# An antibody Fv interface with a Bacillales CDI immunity domain

The target is a CDI immunity protein domain-containing protein from Bacillales, and the sequence used here may represent only one of its domains.

Target sequence: MLIDKQPVIQDFFSFLKSDLLDVLECLSNGEPWQDHMMGYELPEHSEENEFKEGIMIFINTSSYNEIIMKSTDFYDCLKEICVEFIGENPEQKDQVNLLIDKIKVVLNL

Starting antibody Fv: VH: QVQLVQSGAEVKKPGASVKVSCKASGYTFLAHQIHWVRQAPGQGLEWMGYIIIYNGNTKYNEKFKGKATMTSDTSASTAYMELSSLRSDDTAVYYCARGIRHIFVFGYWGQGTTVTVSS VL: DIVMTQSPSTLSASVGDRVTITCKASQSISNQLAWYQQKPGKAPKLLISDASKLQSGVPSRFSGSGSGTEFTLTISSLQPDDFATYFCQQYGSETLTFGQGTKLEIK

Predicted structure:
């Protein structure tokens, strides 16, 4: 459950919702993504061996915060935000579900 | 090994423009930002701004808005900075730089490009 | 913009000396301060991030301390390779700024 995660994780997924479709598209293509304040790296994009163990997320606002998430935890948090997004944008349900299915494959889950 | 290799020195007259290139290698270019920093002769360092390679979005130090234009070519793994309407006080060494991970702390620098503006 | 003021502007010292360079921010920047070394004709080299985090490959004689508005770079025993210009840089705001530099010269 996202609410049980560290603040950096809760903030990342909360902020992600405004760019959700773009982020889902990038993830489904195995691509990195960032904006001016936050982003993620897939294992194959990481320069550090320890970061290759999962998905690195970061927020760079008044301070820089990063964490490595297990792909399963990242995917579960992502699905939770997708449910919220679909509730607010029901016409996008099929598109979001299609992208989520592709992302499951990209993350090897 | 992250490397940033810049284009060579330029000598320009006032009113001209110049475009400096920064070719990146050794990392996933799309995943990072490229920053530009200038150093006038015998002076300190000034941050000019950055470009997000993924989407081409930029943020400029207000001092350089309208002077500098930052672009990139992802297929060539190259970032560019163009300086317009050159003046003698634009004479400087221009560096491209990349942060460590995604922090705005520059662990990787190009070798610098000297731009000289003289009449 | 956050103004970074370094002192001294020039420092003369001998091999083996302990030296301290200071950097003062016009506003609190928490620990968001980096230190760079630059030799003539070369790009800056990152030494320290987060005020005190020594970068990989940087000799342990370099150390950083401070938070808020006042920061120090210390070299515990100068080596010939350490004669250079040093810059601090803040990243606690949207506009990044550097100190004016401290030139460390051989006495």
């Amino acid at each position: 459950m996202l609410i049980d995660k560290q603040p950096v994780i809760q903030d990342f997924f909360s902020f992600l919702k405004s760019d959700l479709l773009d982020v889902l598209e990038c993830l489904s293509n195995g691509e990195p993504w960032q904006d001016h304040m936050m982003g993620y790296e897939l294992p194959e994009h990481s320069e550090e061996n320890e970061f290759k163990e999962g998905i690195m997320i970061f927020i760079n606002t008044s301070s820089y915060n990063e964490i490595i998430m297990k792909s399963t935890d990242f995917y579960d948090c992502l699905k939770e935000i997708c449910v919220e997004f679909i509730g607010e944008n029901p016409e996008q349900k099929d598109q979001v579900n299609l992208l989520i299915d592709k992302i499951k494959v990209v993350l090897n889950l | 090994q992250v490397q940033l290799v810049q284009s060579g020195a330029e000598v320009k007259k006032p009113g001209a423009s110049v475009k400096v290139s920064c070719k990146a290698s050794g990392y996933t270019f799309l995943a990072h930002q490229i920053h530009w920093v200038r150093q006038a002769p015998g002076q300190g360092l000034e941050w000019m701004g950055y470009i997000i390679i993924y989407n081409g979005n930029t943020k400029y130090n207000e001092k350089f808005k309208g002077k500098a234009t930052m672009t990139s070519d992802t297929s060539a793994s190259t970032a560019y900075m163009e300086l317009s309407s050159l003046r003698s006080d634009d004479t400087a060494v221009y560096y491209c730089a990349r942060g460590i991970r995604h922090i705005f702390v520059f662990g990787y620098w190009g070798q610098g490009t000297t731009v000289t503006v003289s009449s | 913009d956050i103004v970074m003021t370094q002192s001294p502007s020039t420092l003369s010292a001998s091999v083996g000396d302990r030296v301290t360079i200071t950097c003062k921010a016009s506003q609190s920047i928490s620990n968001q301060l980096a230190w760079y070394q630059q030799k003539p004709g070369k790009a800056p080299k990152l030494l320290i991030s987060d005020a005190s985090k020594l970068q990989s490959g940087v000799p342990s004689r370099f150390s950083g301390s401070g938070s808020g508005t006042e920061f120090t770079l210390t070299i515990s025993s100068l080596q010939p390779d350490d004669f250079a210009t040093y810059f601090c840089q803040q990243y606690g705001s949207e506009t990044l700024t550097f100190g004016q530099g401290t030139k460390l010269e051989i006495k």

The site spans a target loop from E31 to H36, helical residues including H45, E47 and F51, and a strand-and-loop surface bearing E41, F58, S62, Y64 and E66. Antibody residues are marked HC (heavy chain) or LC (light chain) and numbered sequentially along each chain. All structures and shifts in binding are computed, and none has been checked by measurement.

## CDR-L1 and CDR-H2 against the target loops

Of the starting design and the LC Q32E variant, the better predicted binder is the starting design, by a wide margin. The glutamine hydrogen-bonds to the backbone of target S62. The variant cannot be placed reliably on the target, so its contacts are unknown, but replacing a hydrogen-bond donor with a negative charge plausibly suits this acidic site poorly. The starting sequence remains the working design.

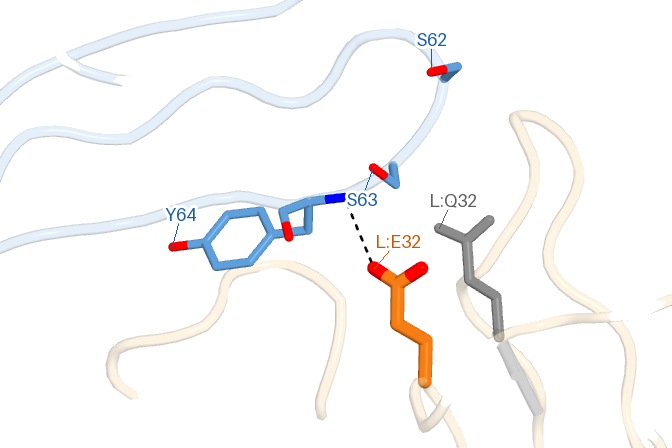
LC Q32E is shown with the old side chain in gray, the new in orange, and target S62, S63 and Y64 in blue. Dashes in these pictures mark polar contacts in a single prediction; a bond that most other predictions lack is treated as absent in the text.

Following HC I52Q, predicted affinity decreases, and the change is discarded. Isoleucine rests against target Q34, D35 and H36, whereas glutamine only grazes Q34. Although contacts appear elsewhere, HC A31 loses its hold on target P32 and Q34, and HC Y50 its hydrogen bond to target H36. The branched hydrophobic side chain may therefore help seat the whole loop.

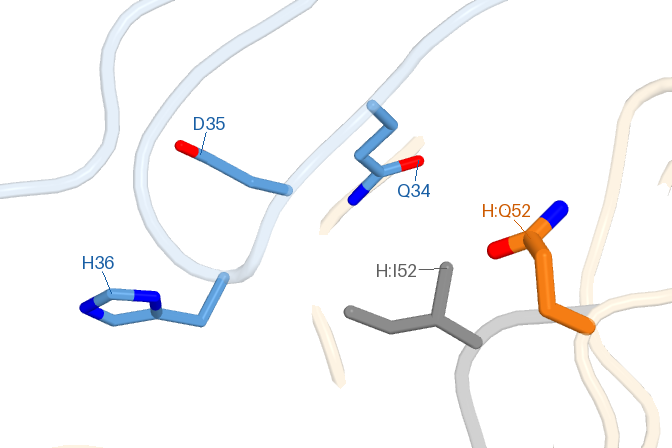
HC I52Q is shown beside target Q34, D35 and H36.

The computed consequence of HC N57D is strengthened binding, and the change enters the working design. Both side chains make only marginal contact with target H36, so the contacts do not explain the gain.

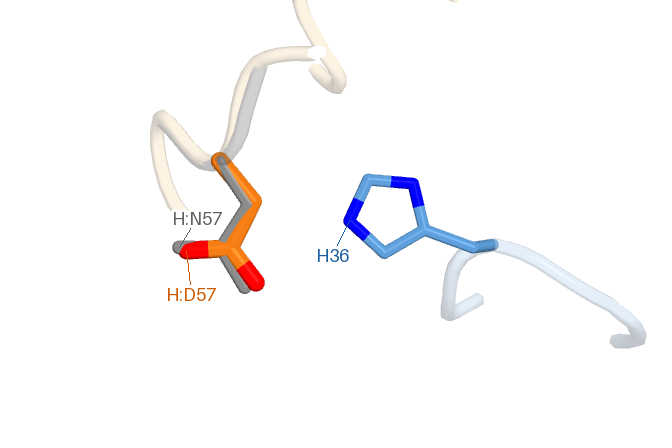
HC N57D is shown with target H36.

## CDR-H3 and the flanking contacts

Between the working design and HC I103T/F104R, the better predicted binder is the variant, and both changes are carried forward. Threonine keeps the packing that isoleucine makes against target Y64. Phenylalanine scarcely reaches target N60, while arginine hydrogen-bonds to the backbone of target H36. The new bond and a positive charge near an acidic surface could both help, but neither change is tested alone.

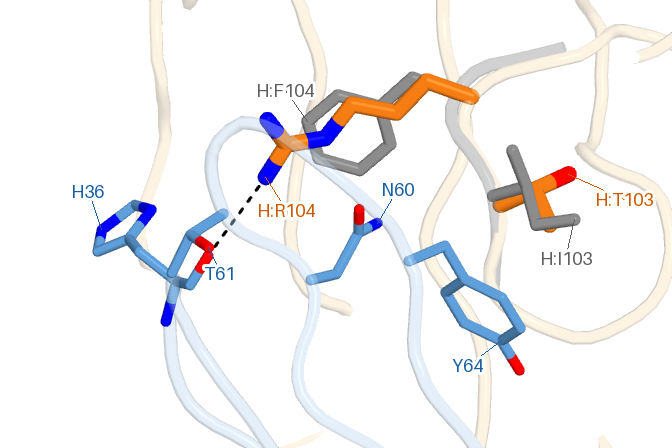
HC I103T/F104R is shown among target H36, N60, T61 and Y64.

With HC T28N/LC Q32N, modelled affinity decreases, and the pair is set aside. HC T28 lies against target H45, but asparagine only brushes H45 and P32. LC Q32, now resting on target S63, gives way to an asparagine bonded to the target S62 backbone. Packing also disappears between HC L30 and target P32 and between HC H102 and target E41. This loosening may outweigh the new bond, and either change could be responsible.

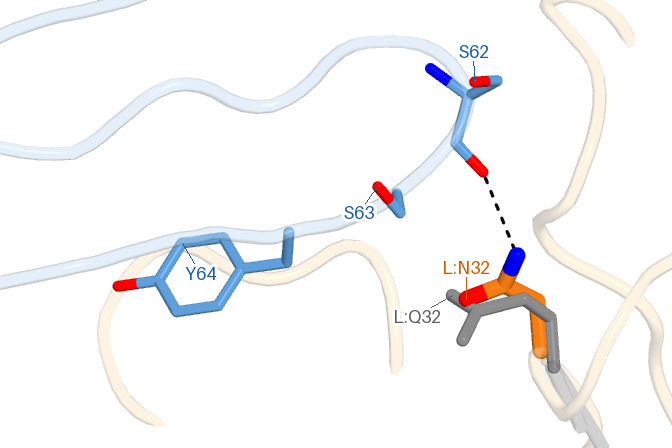
LC Q32N is shown near target S62, S63 and Y64.

The predicted consequence of HC Y54V is stronger binding, so valine joins the working design. Tyrosine contacts target C26 and W33. Valine keeps only W33, while HC L30 gains packing against target E31. A smaller hydrophobic residue may let the neighbouring loops settle together more closely.

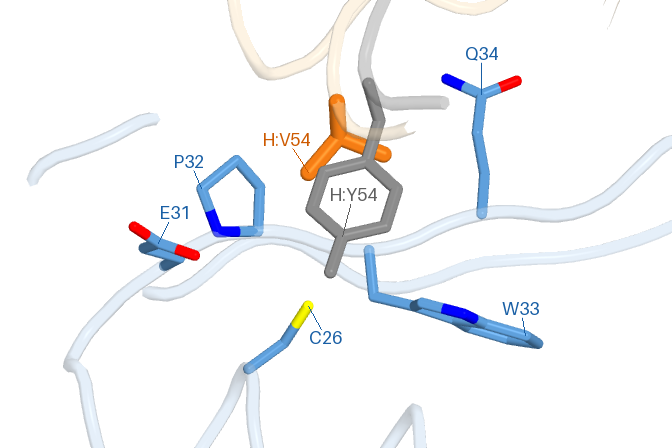
HC Y54V is shown with target C26 and E31 through Q34.

Of the working design and HC R104Y, neither is predicted to bind appreciably better, and arginine stays. Tyrosine also hydrogen-bonds to the target H36 backbone, although LC Q32 loses its packing with target S63. This suggests that a donor able to reach the backbone can serve here without a positive charge.

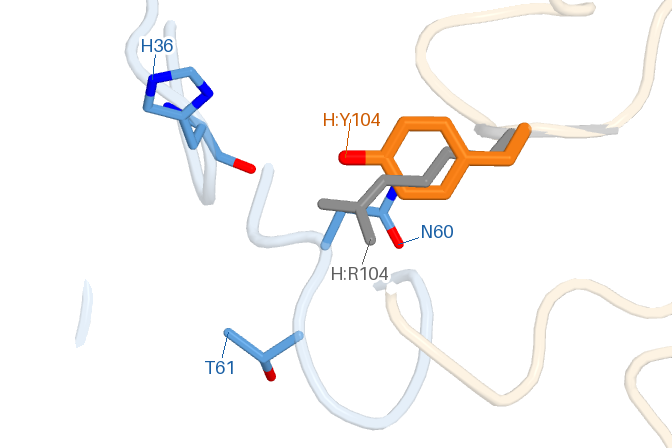
HC R104Y is shown beside target H36, N60 and T61.

## Around the salt bridges to target E47 and E66

Following HC T28D/R98K, expected affinity falls sharply, and neither change is kept. Aspartate preserves the packing on target H45, but lysine forms no stable contact in place of arginine's salt bridge to target E47. HC H32 gains a hydrogen bond to target E41, while HC L30 loses its packing on target E31. Lysine may lack the reach and geometry of arginine, and the added acid may be repelled by nearby glutamates. The variant cannot separate these effects.

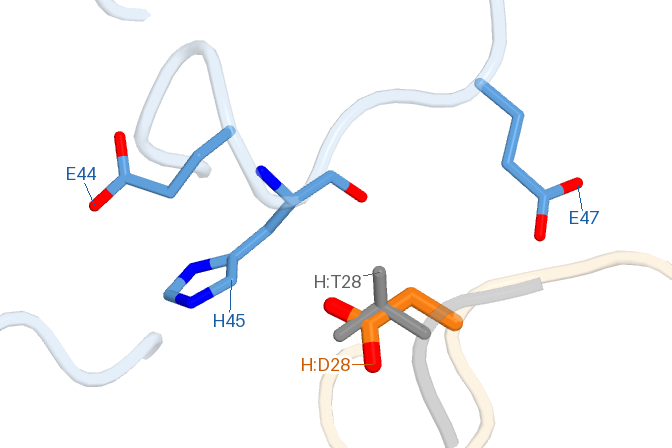
HC T28D is shown near target E44, H45 and E47.

The computed consequence of HC I52H/R101W is greatly weakened binding, which leaves the working design unchanged. Isoleucine covers target Q34 to H36, and arginine lies on target F51 while forming a salt bridge with E66. The variant yields no dependable model of the complex. Placing rings at both positions could disturb the fit, and tryptophan cannot form the salt bridge, but the share of each change is unknown.

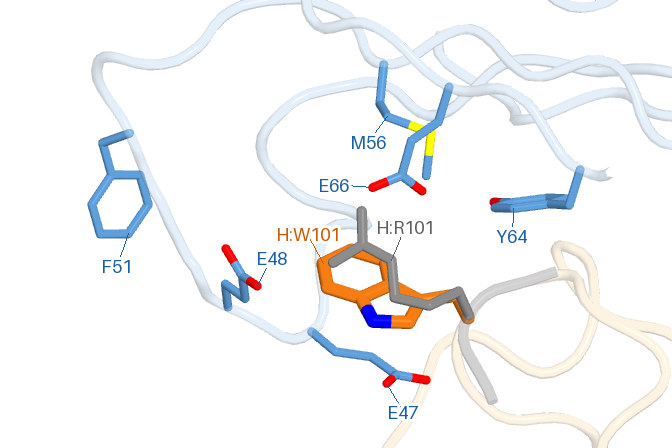
HC R101W is shown with target residues including F51, Y64 and E66.

## The strand surface and the CDR-H1 edge

Between the working design and HC H102R, the better predicted binder is the working design, which is retained. Histidine hydrogen-bonds to target E41, packs against E41, F58 and Y64, and makes a backbone hydrogen bond to N60. Arginine forms a salt bridge with target E41 and contacts M56, F58 and Y64, but lacks the N60 bond. Charge pairing apparently does not replace the fit of a compact polar ring.

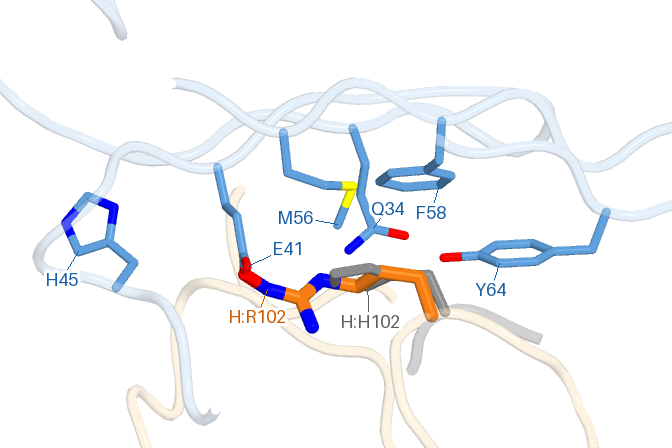
HC H102R is shown among target E41, M56, F58 and Y64.

After HC H102P, predicted affinity decreases, and histidine again stays. Proline lies against target M56, F58 and Y64 but makes neither of histidine's hydrogen bonds. Hydrophobic contact alone seems insufficient, and proline may also constrain the loop.

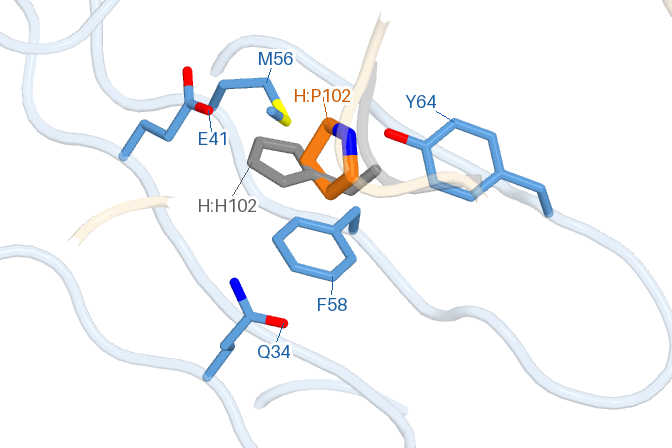
HC H102P is shown with target E41, M56, F58 and Y64.

The modelled consequence of HC L30T is roughly preserved binding, and the working design keeps leucine. Packing against target E31 and P32 shrinks to a glancing contact with P32, which suggests that this edge contributes little.

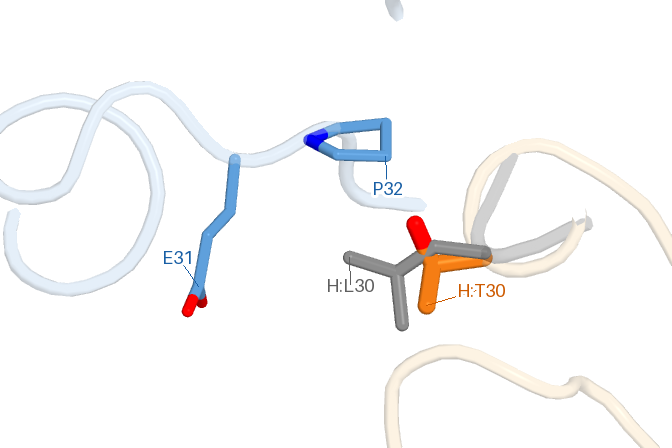
HC L30T is shown beside target E31 and P32.

Of the working design and HC L30K/H102R, the working design is expected to bind better and is kept. Lysine retains leucine's contact with target P32 and forms a salt bridge to E31. Arginine pairs with target E41 and this time preserves histidine's packing partners and the backbone bond to N60. Since HC H102R is also unfavorable alone, it is the likelier cause, and loss of the N60 bond cannot be the full explanation for its cost.

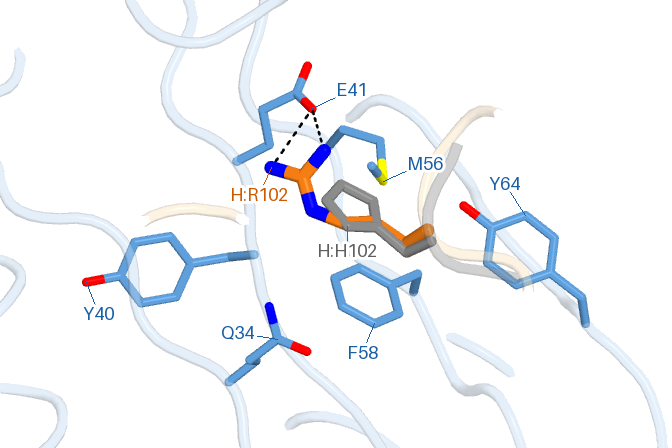
HC H102R is shown with target residues including Y40, E41, F58 and Y64.

## The CDR-H2 rim and the CDR-H3 contacts

Following HC D57N, predicted affinity is about maintained, and aspartate remains. Either residue only skims target H36, while in the variant HC N55 gains a hydrogen bond to the target Q34 backbone. That this reversal costs little suggests that the earlier benefit of aspartate depends on the surrounding sequence.

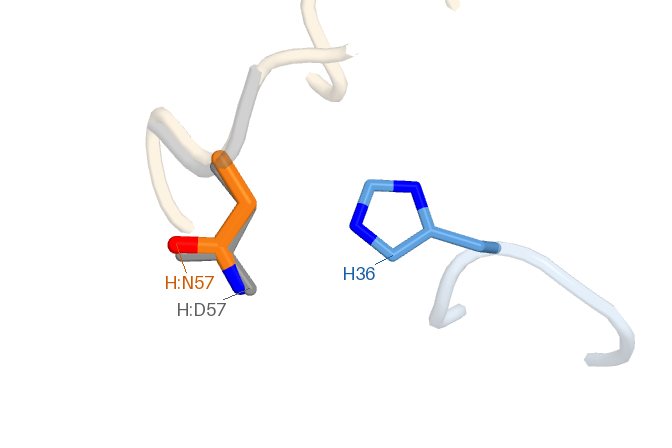
HC D57N is shown next to target H36.

The computed consequence of HC N55D is essentially unchanged binding, and the change is not adopted. Both residues lie at the limit of contact with target Q34. A new hydrogen bond from HC D57 to target H36 brings no evident advantage, perhaps because water competes for polar groups at the rim.

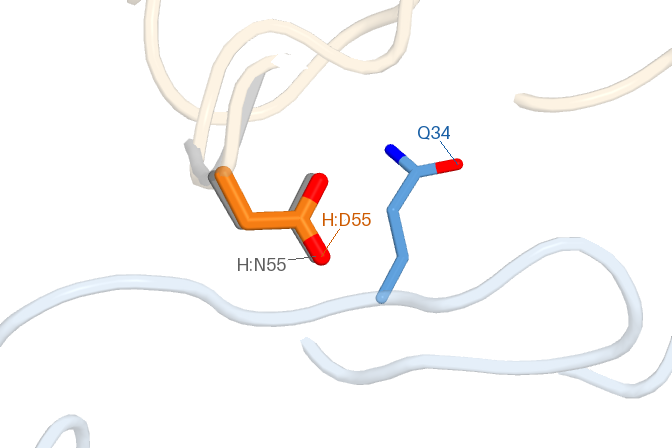
HC N55D is shown next to target Q34.

Between the working design and HC R98H/T103Y, the better predicted binder is by far the working design, and the pair is dropped. Histidine reduces the salt bridge with target E47 to a hydrogen bond, while tyrosine, like threonine, contacts target Y64. HC Y27 gains packing on target E47, and HC L30 loses it on target E31. The missing charge pair is a plausible cause, although the bulk of tyrosine may contribute.

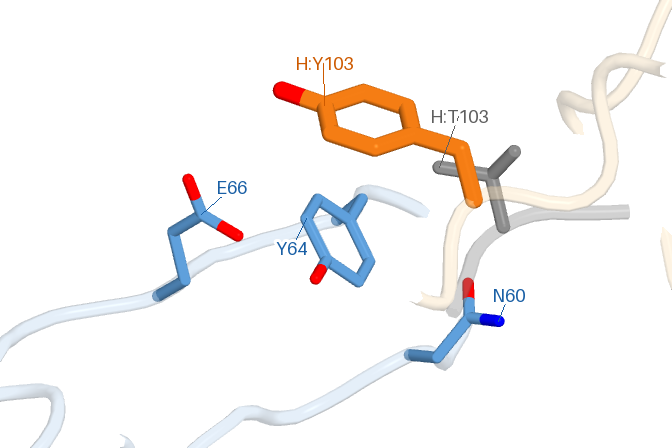
HC T103Y is shown with target N60, Y64 and E66.

## The interface as a whole

The best design overall carries HC Y54V/N57D/I103T/F104R with an unchanged light chain. It is predicted to bind far better than the starting design, and its interface is modelled with confidence.

Final design: VH: QVQLVQSGAEVKKPGASVKVSCKASGYTFLAHQIHWVRQAPGQGLEWMGYIIIVNGDTKYNEKFKGKATMTSDTSASTAYMELSSLRSDDTAVYYCARGIRHTRVFGYWGQGTTVTVSS VL: DIVMTQSPSTLSASVGDRVTITCKASQSISNQLAWYQQKPGKAPKLLISDASKLQSGVPSRFSGSGSGTEFTLTISSLQPDDFATYFCQQYGSETLTFGQGTKLEIK

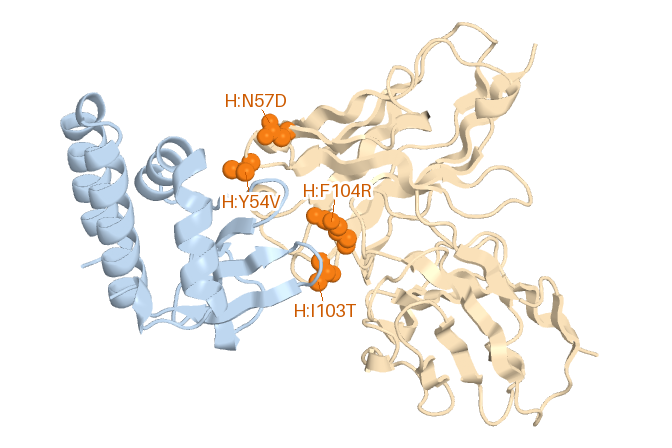
The final complex is shown with the target in pale blue, the binder in pale orange, and side chains that differ from the start as orange spheres.

The predictions favor a binder that meets the target's glutamates with well-fitted CDR-H3 side chains. Histidine at HC 102, against target E41, F58 and Y64, is preferred to arginine or proline. Arginines at HC 98 and 101 pair with target E47 and E66 and appear worth keeping, though the evidence comes from double changes. Threonine at HC 103 is favored together with a long hydrogen-bond donor at HC 104, either arginine or tyrosine.

Along the target loop, the predictions favor branched hydrophobic residues, with isoleucine at HC 52 and valine at HC 54, while HC 30, 55 and 57 are more tolerant. They argue against glutamate at LC 32, glutamine at HC 52, and giving up the fitted histidine for an extra salt bridge.